Mutating a nanobody against a Legionella sensor kinase

The target is a sensory histidine kinase/response regulator from Legionella, possibly a single domain of it.

Target sequence: MSYPIHILIVEDSEIAQMAIEASLAQHGCIVDVAHDAECALQKAHSHHYDVILMDINLGSGLDGFDLAAQIKSQSVLNKKTSIAAVTSHIEPEYRDKAKAVGMVGYFNKPFTHQHAEKIVGFVKNNQLVRILSHMK

Starting nanobody, numbered sequentially along the chain: QVQLQESGGGLVQAGGSLRLSCVASGRSISDDTMVWFRQAPGKERKFVAAIAILVILYAESVKGRFTISRDNAKNTVHLQMNSLKPEDTAVYYCHSEDRAYRNEYWGKGTQVTVSS

The two are predicted to dock like this:
Amino acid sequence: MSYPIHILIVEDSEIAQMAIEASLAQHGCIVDVAHDAECALQKAHSHHYDVILMDINLGSGLDGFDLAAQIKSQSVLNKKTSIAAVTSHIEPEYRDKAKAVGMVGYFNKPFTHQHAEKIVGFVKNNQLVRILSHMK
Amino acid sequence: QVQLQESGGGLVQAGGSLRLSCVASGRSISDDTMVWFRQAPGKERKFVAAIAILVILYAESVKGRFTISRDNAKNTVHLQMNSLKPEDTAVYYCHSEDRAYRNEYWGKGTQVTVSS
């Protein structure tokens, strides 16, 4: 019996939330949803996630880049959690900014089966890297 | 409070088998990264095998001979060691790493001695 992958989606669109959630559930992931930055910070403070999927545009206030930086700096549980962008923005500047703030991936909407496979791959790679760090 | 206890070591002839167990108390290890290490006298501790929620990894020297597995109902990790060789002689240590906080826990070790 395997322990499921736990993912936080930060997304203010119900339709986008449902699409991302459905795709991840088909890969055996358990998904929490945060509709805005405030909810995302509260959830990240309270729960550990294997990956956080972050829309860049969150309606108002902090953008997803600012929120990612805040989670990495302030969350004891999630300071090492991989964060990836899931967004409608195709401009190269957004990919560069995502990389600059330490995001591990940048996925253009619509969210696909192949995107979900890459997300699971990040978790596997992180586990492998942790194991290898114990090999001297 | 948290304790890992290894068992199943002993003296065995080359070519024989042993099954090590690591039982945890004080917390669940069901989603931890669990690792077996071994240390021969006067040598550095060396990686043997690891199991995480998505990954199993073996040292090249034990591939095909050793199998790591987990029994979450008993809060236990096993190392089945087949086709044992004298160079497998060591103290075997169980190690766990907490998924969220990365706290590390070690057992006290169990001696495995393989005679030629």

Every structure and binding outcome here is computed, and none comes from a measurement.

Round 1. How does R99→H affect the favourability of binding? Prediction: it drops sharply. In the starting design, our first template, R99 in CDR3 lies against the target's Y3 and H48 and forms a salt bridge with its D50. The histidine variant has no reliable pose. Shorter and mostly uncharged, histidine probably cannot replace that bridge, and R99 stays.

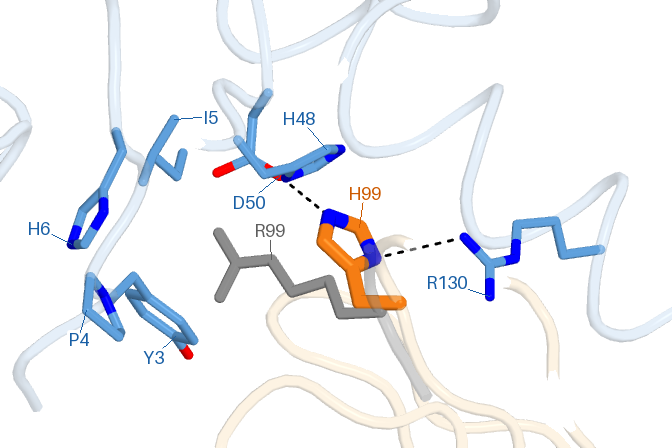
R99→H near the target's Y3, H48 and D50, with the old side chain in gray, the new one in orange and target residues in blue. These views use one predicted model apiece and draw its polar contacts as dashes; the description keeps to bonds found in a majority of the models.

Round 2. Can the I53→Y variant out-bind the template? Prediction: no, it falls short. I53 in CDR2 rests on Y3, in the target's N-terminal loop. With tyrosine, the model cannot place the nanobody with confidence, perhaps because the large ring fits poorly here. The template is unchanged.

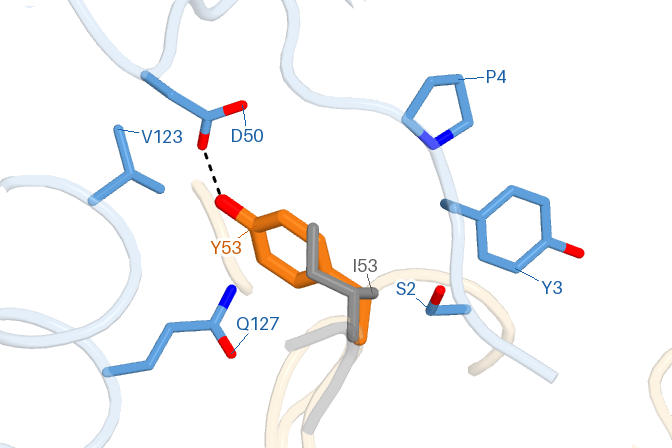
I53→Y beside the target's S2, Y3 and Q127.

Round 3. Do I29→V and A100→S together improve recognition of the target? Prediction: no, recognition is about the same. Position 29 in CDR1 makes no lasting contact as either residue. In CDR3, serine keeps alanine's contact with the target's H48 and adds L77. Elsewhere, the nanobody gains packing on the target's R130 and loses some on Y3, so the changes may cancel out. Neither mutation is kept.

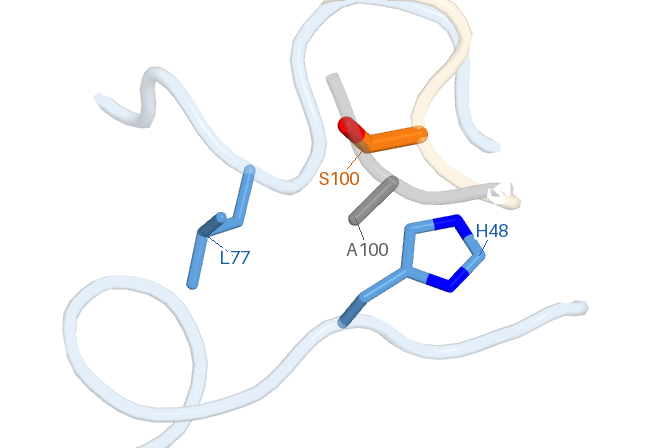
A100→S with the target's H48 and L77.

Round 4. Is binding tighter or looser after A100→L and R102→F? Prediction: much looser. In the template's CDR3, A100 touches the target's H48, while R102 lies along the target's R130, close to the like charges of both R130 and K80. The mutations remove that repulsion but bring in bulky hydrophobic groups, and no convincing pose emerges. Crowding is possible, though neither mutation can be singled out. Both are dropped.

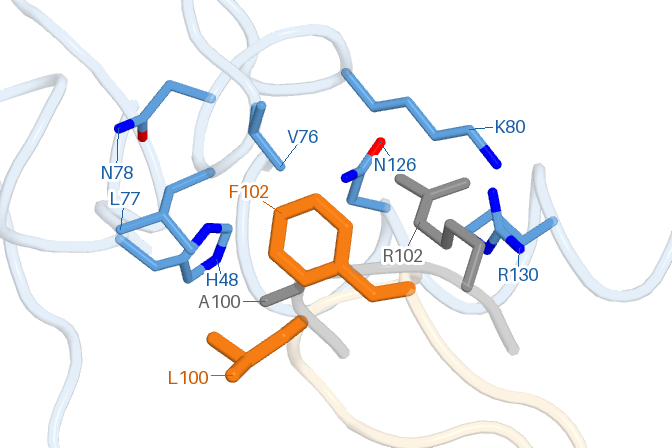
A100→L and R102→F near the target's H48, L77, K80 and R130.

Round 5. What do H95→V and E97→K do to the favourability of binding? Prediction: it goes down steeply. These CDR3 residues face the target's C-terminal helix, where H95 meets H134 and E97 forms a salt bridge with R130. The variant's pose is uncertain. Lysine would turn that attraction into repulsion, a plausible cause, although valine may also contribute. The template stands.

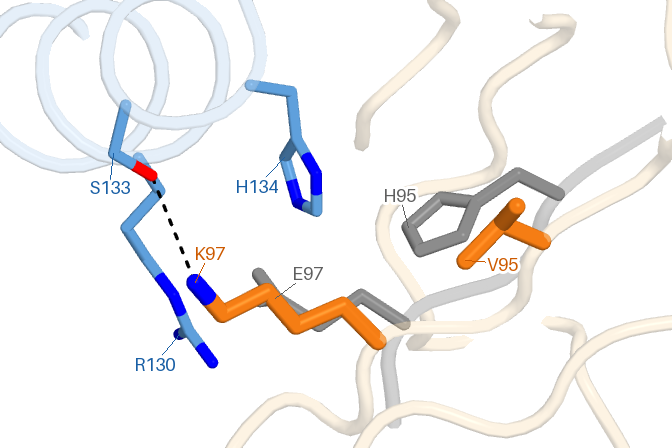
H95→V and E97→K facing the target's R130 and H134.

Round 6. Can the I53→P variant out-bind the template? Prediction: yes, it can. Proline preserves isoleucine's packing on the target's Y3 and also touches Q127 on the helix. Elsewhere, the nanobody's V35 meets the target's H134, and its R99 gains a hydrogen bond to Y3. Proline's compact ring restricts the backbone and may hold CDR2 in a shape that suits this surface. This variant becomes the template.

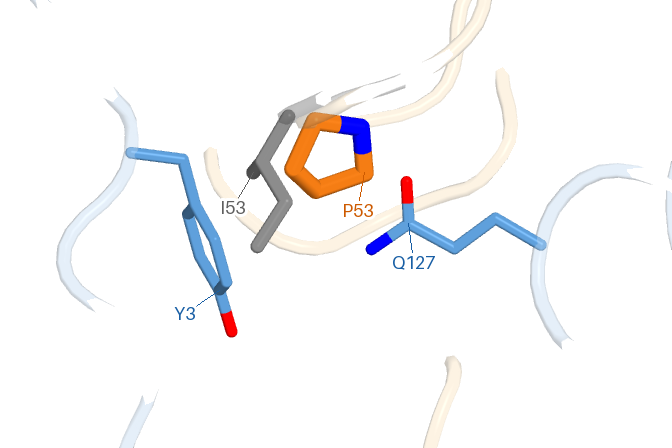
I53→P with the target's Y3 and Q127.

Round 7. Do V55→L and E97→N improve recognition? Prediction: no, recognition worsens greatly. V55 in CDR2 nestles against K124, Q127, L128 and I131 of the target helix. E97, in this template, pairs with the target's R130 and hydrogen-bonds to H134. The variant finds no dependable pose. Leucine may be too long for valine's spot, and neutral asparagine cannot form a salt bridge, so either could be responsible. Neither is carried forward.

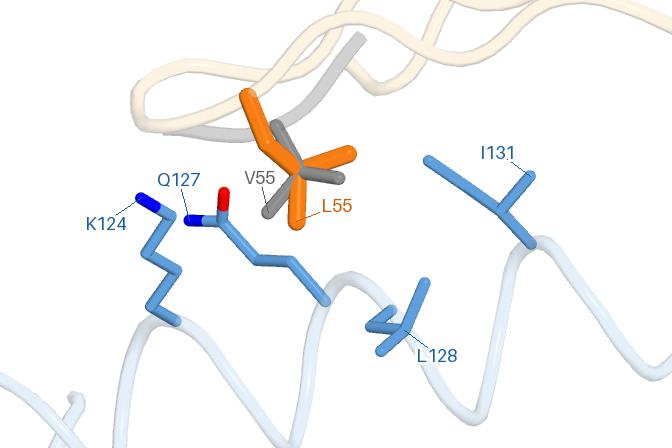
V55→L among the target's K124, Q127, L128 and I131.

Round 8. Tighter or looser after P53→N? Prediction: far looser. Proline's packing on the target's Y3 and Q127 disappears, leaving a backbone hydrogen bond to Q127. That bond apparently does not repay the loss of a rigid, nonpolar ring against the tyrosine. P53 remains.

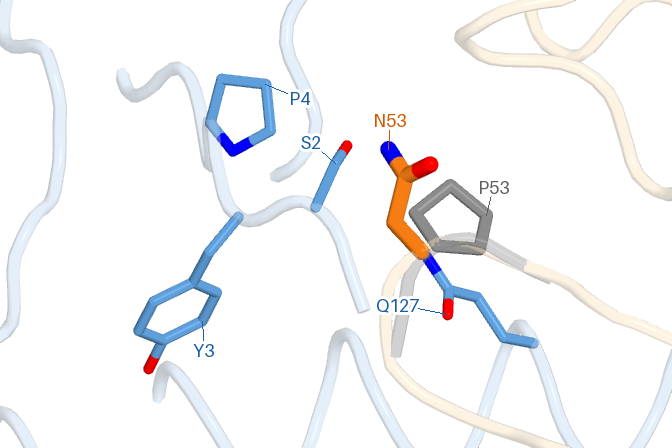
P53→N near the target's Y3 and Q127.

Round 9. How does the favourability of binding respond to L54→Q and R102→Y? Prediction: it goes up. L54 in CDR2 packs against the target's Y3, V123, K124 and Q127, with a backbone hydrogen bond to Q127. Glutamine retains that bond and the packing on K124 and Q127, gives up V123, touches I5 and hydrogen-bonds to the backbone of Y3. In CDR3, tyrosine lies on the target's K80 and R130 as arginine did, without the repelling charge. Meanwhile, the nanobody's T33 gains contact with I131, and its R99 lets go of Y3.

The new hydrogen bond and the charge relief could each help, but their shares are unknown. Both mutations enter the template.

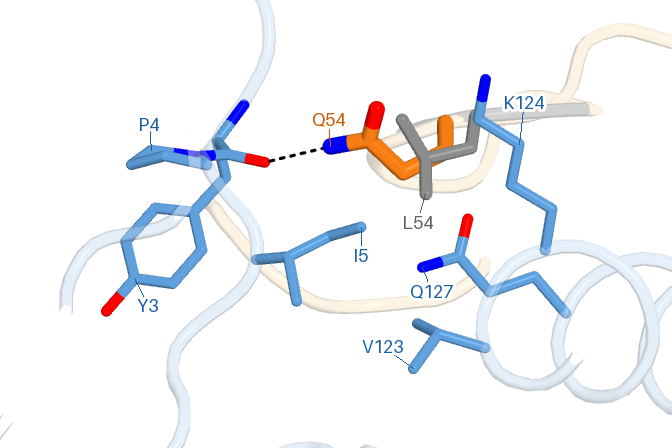
L54→Q among the target's Y3, I5, K124 and Q127.

Round 10. Can the E97→W variant out-bind the template? Prediction: no, it falls far short. Glutamate supplies a salt bridge to the target's R130 and a hydrogen bond to H134, whereas the bulky, uncharged tryptophan leaves the pose unresolved. This single mutation suggests that glutamate matters in its own right, in keeping with the paired changes of rounds 5 and 7. E97 is retained.

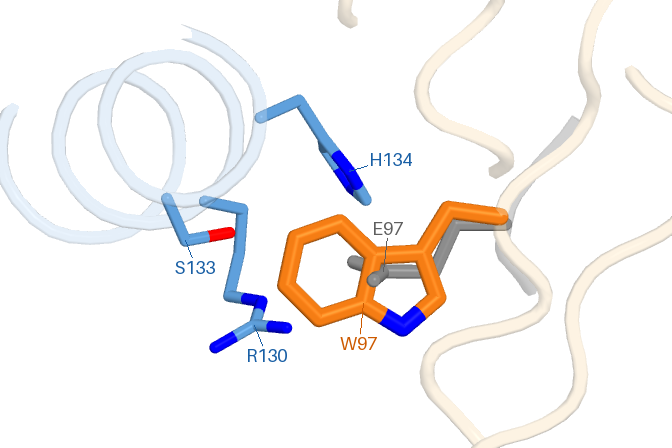
E97→W, laid onto the template's pose, near the target's R130 and H134.

Round 11. Does A52→G improve recognition? Prediction: no, recognition becomes much worse. A52 in CDR2 sits against the target's Q127, and the glycine variant cannot be placed reliably. Removing the methyl group takes away packing and frees the backbone, either of which might unsettle the loop. Alanine stays.

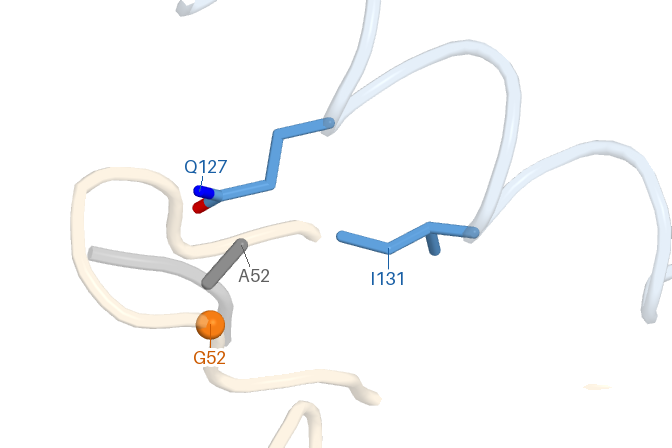
A52→G beside the target's Q127 and I131.

Round 12. Tighter or looser after R99→T? Prediction: looser by a wide margin. The template's R99 lies against the target's H48 and pairs with D50, while threonine yields no trustworthy pose. Like histidine in round 1, it lacks arginine's reach and dependable positive charge, which the aspartate seems to call for. The mutation is discarded.

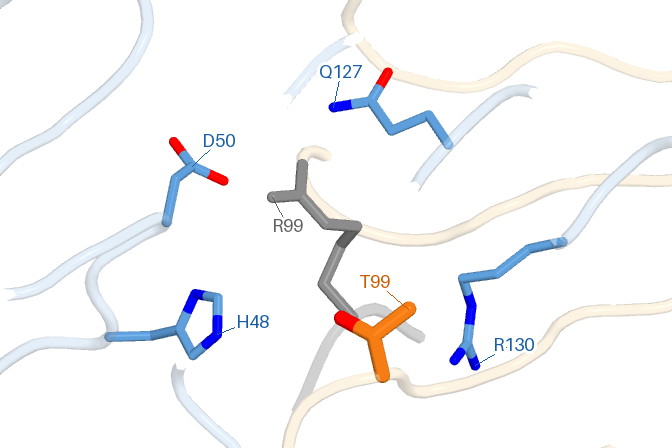
R99→T near the target's H48 and D50.

Round 13. How is the favourability of binding affected by P53→R and E97→D? Prediction: it falls a long way. The template's P53 rests on the target's Y3 and Q127, and its E97 engages R130 and H134. No clear pose survives the changes. Arginine puts a long, charged chain in place of a compact ring, while aspartate keeps its charge but may not reach far enough. The pairing leaves open whether aspartate alone would be tolerated, and the template holds.

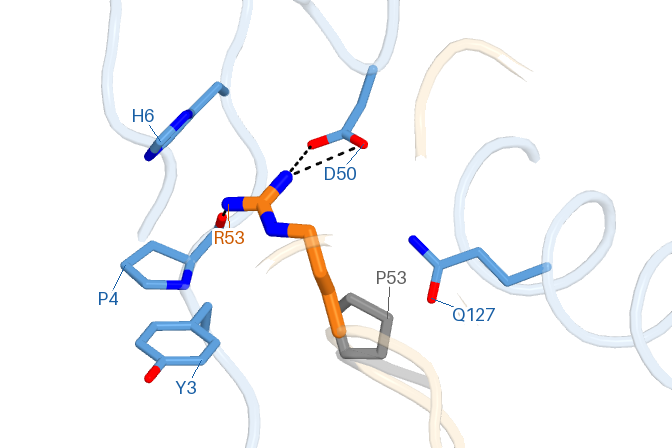
P53→R near the target's Y3, D50 and Q127.

Round 14. Can the D31→S variant out-bind the template? Prediction: yes, it can. Both aspartate and serine at this CDR1 position touch the target's Y3. The differences lie elsewhere: the nanobody's R99 returns to Y3, its Q54 trades packing on Q127 for a further hydrogen bond to it, and its T33 leaves I131. A small, neutral residue may be easier to bury beside the aromatic ring, though the contacts do not settle the reason. S31 joins the template.

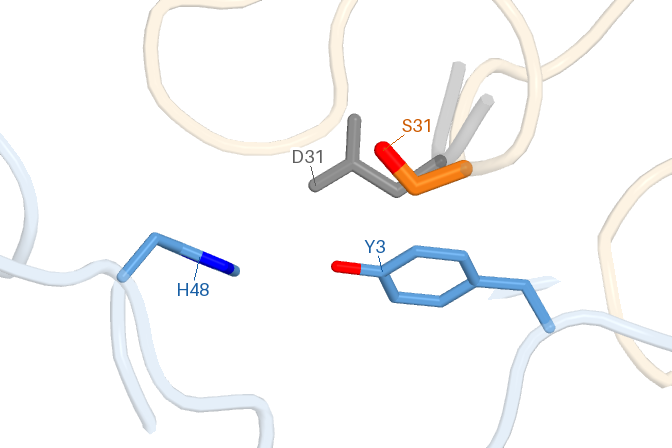
D31→S with the target's Y3 and H48.

Round 15. Do S30→I and P53→F improve recognition? Prediction: no, recognition suffers badly. S30 in CDR1 only grazes the target's Y3, while P53 packs against it and now makes a backbone hydrogen bond to the target's S2. With both enlarged, the pose is in doubt. The phenylalanine echoes the tyrosine of round 2, but isoleucine's part cannot be separated out. Neither is adopted.

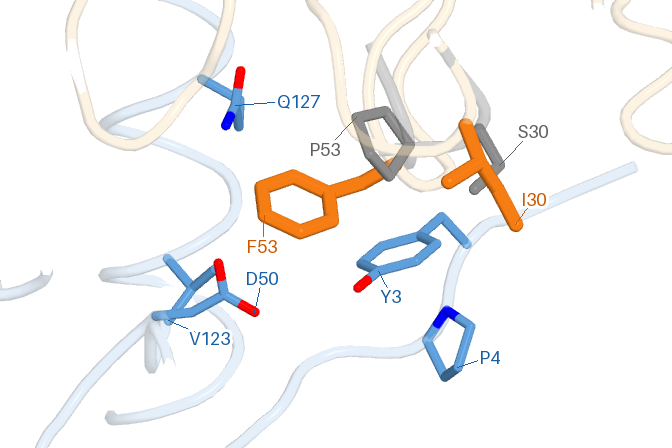
S30→I and P53→F around the target's Y3, P4 and Q127.

The best design is the template from round 14, carrying D31→S, I53→P, L54→Q and R102→Y. It has a confidently modelled interface and is predicted to bind far better than the starting nanobody.

Final sequence: QVQLQESGGGLVQAGGSLRLSCVASGRSISSDTMVWFRQAPGKERKFVAAIAPQVILYAESVKGRFTISRDNAKNTVHLQMNSLKPEDTAVYYCHSEDRAYYNEYWGKGTQVTVSS

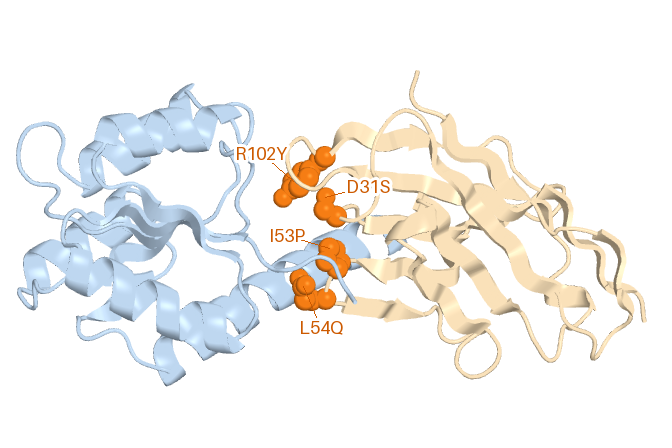
The whole final complex, with the target in pale blue, the nanobody in pale orange and the side chains that differ from the start as orange spheres.

What does this target want from a binder? The predictions favor complementary charges in CDR3, with glutamate at 97 for the target's R130 and arginine at 99 for its D50. Around the target's Y3 and Q127, they favor compact side chains: serine at 31, alanine at 52 and proline at 53. They also favor the combination of a hydrogen-bonding glutamine at 54 and an uncharged tyrosine at 102, the latter facing the target's K80 and R130.

Nonpolar packing completes the modelled interface. The nanobody's F47, A50, V55 and L57 cover the target's I131, its V35 and F37 meet H134, and its Y101 rests on V76 and L77, although none of these was mutated alone. Position 100 appears to accept alanine or serine.

The predictions argue against giving up either salt bridge, placing glycine at 52, or putting a bulky or polar side chain at 53. Larger hydrophobic residues at 30, 55 and 100 also deserve caution, though each was tried only alongside another mutation.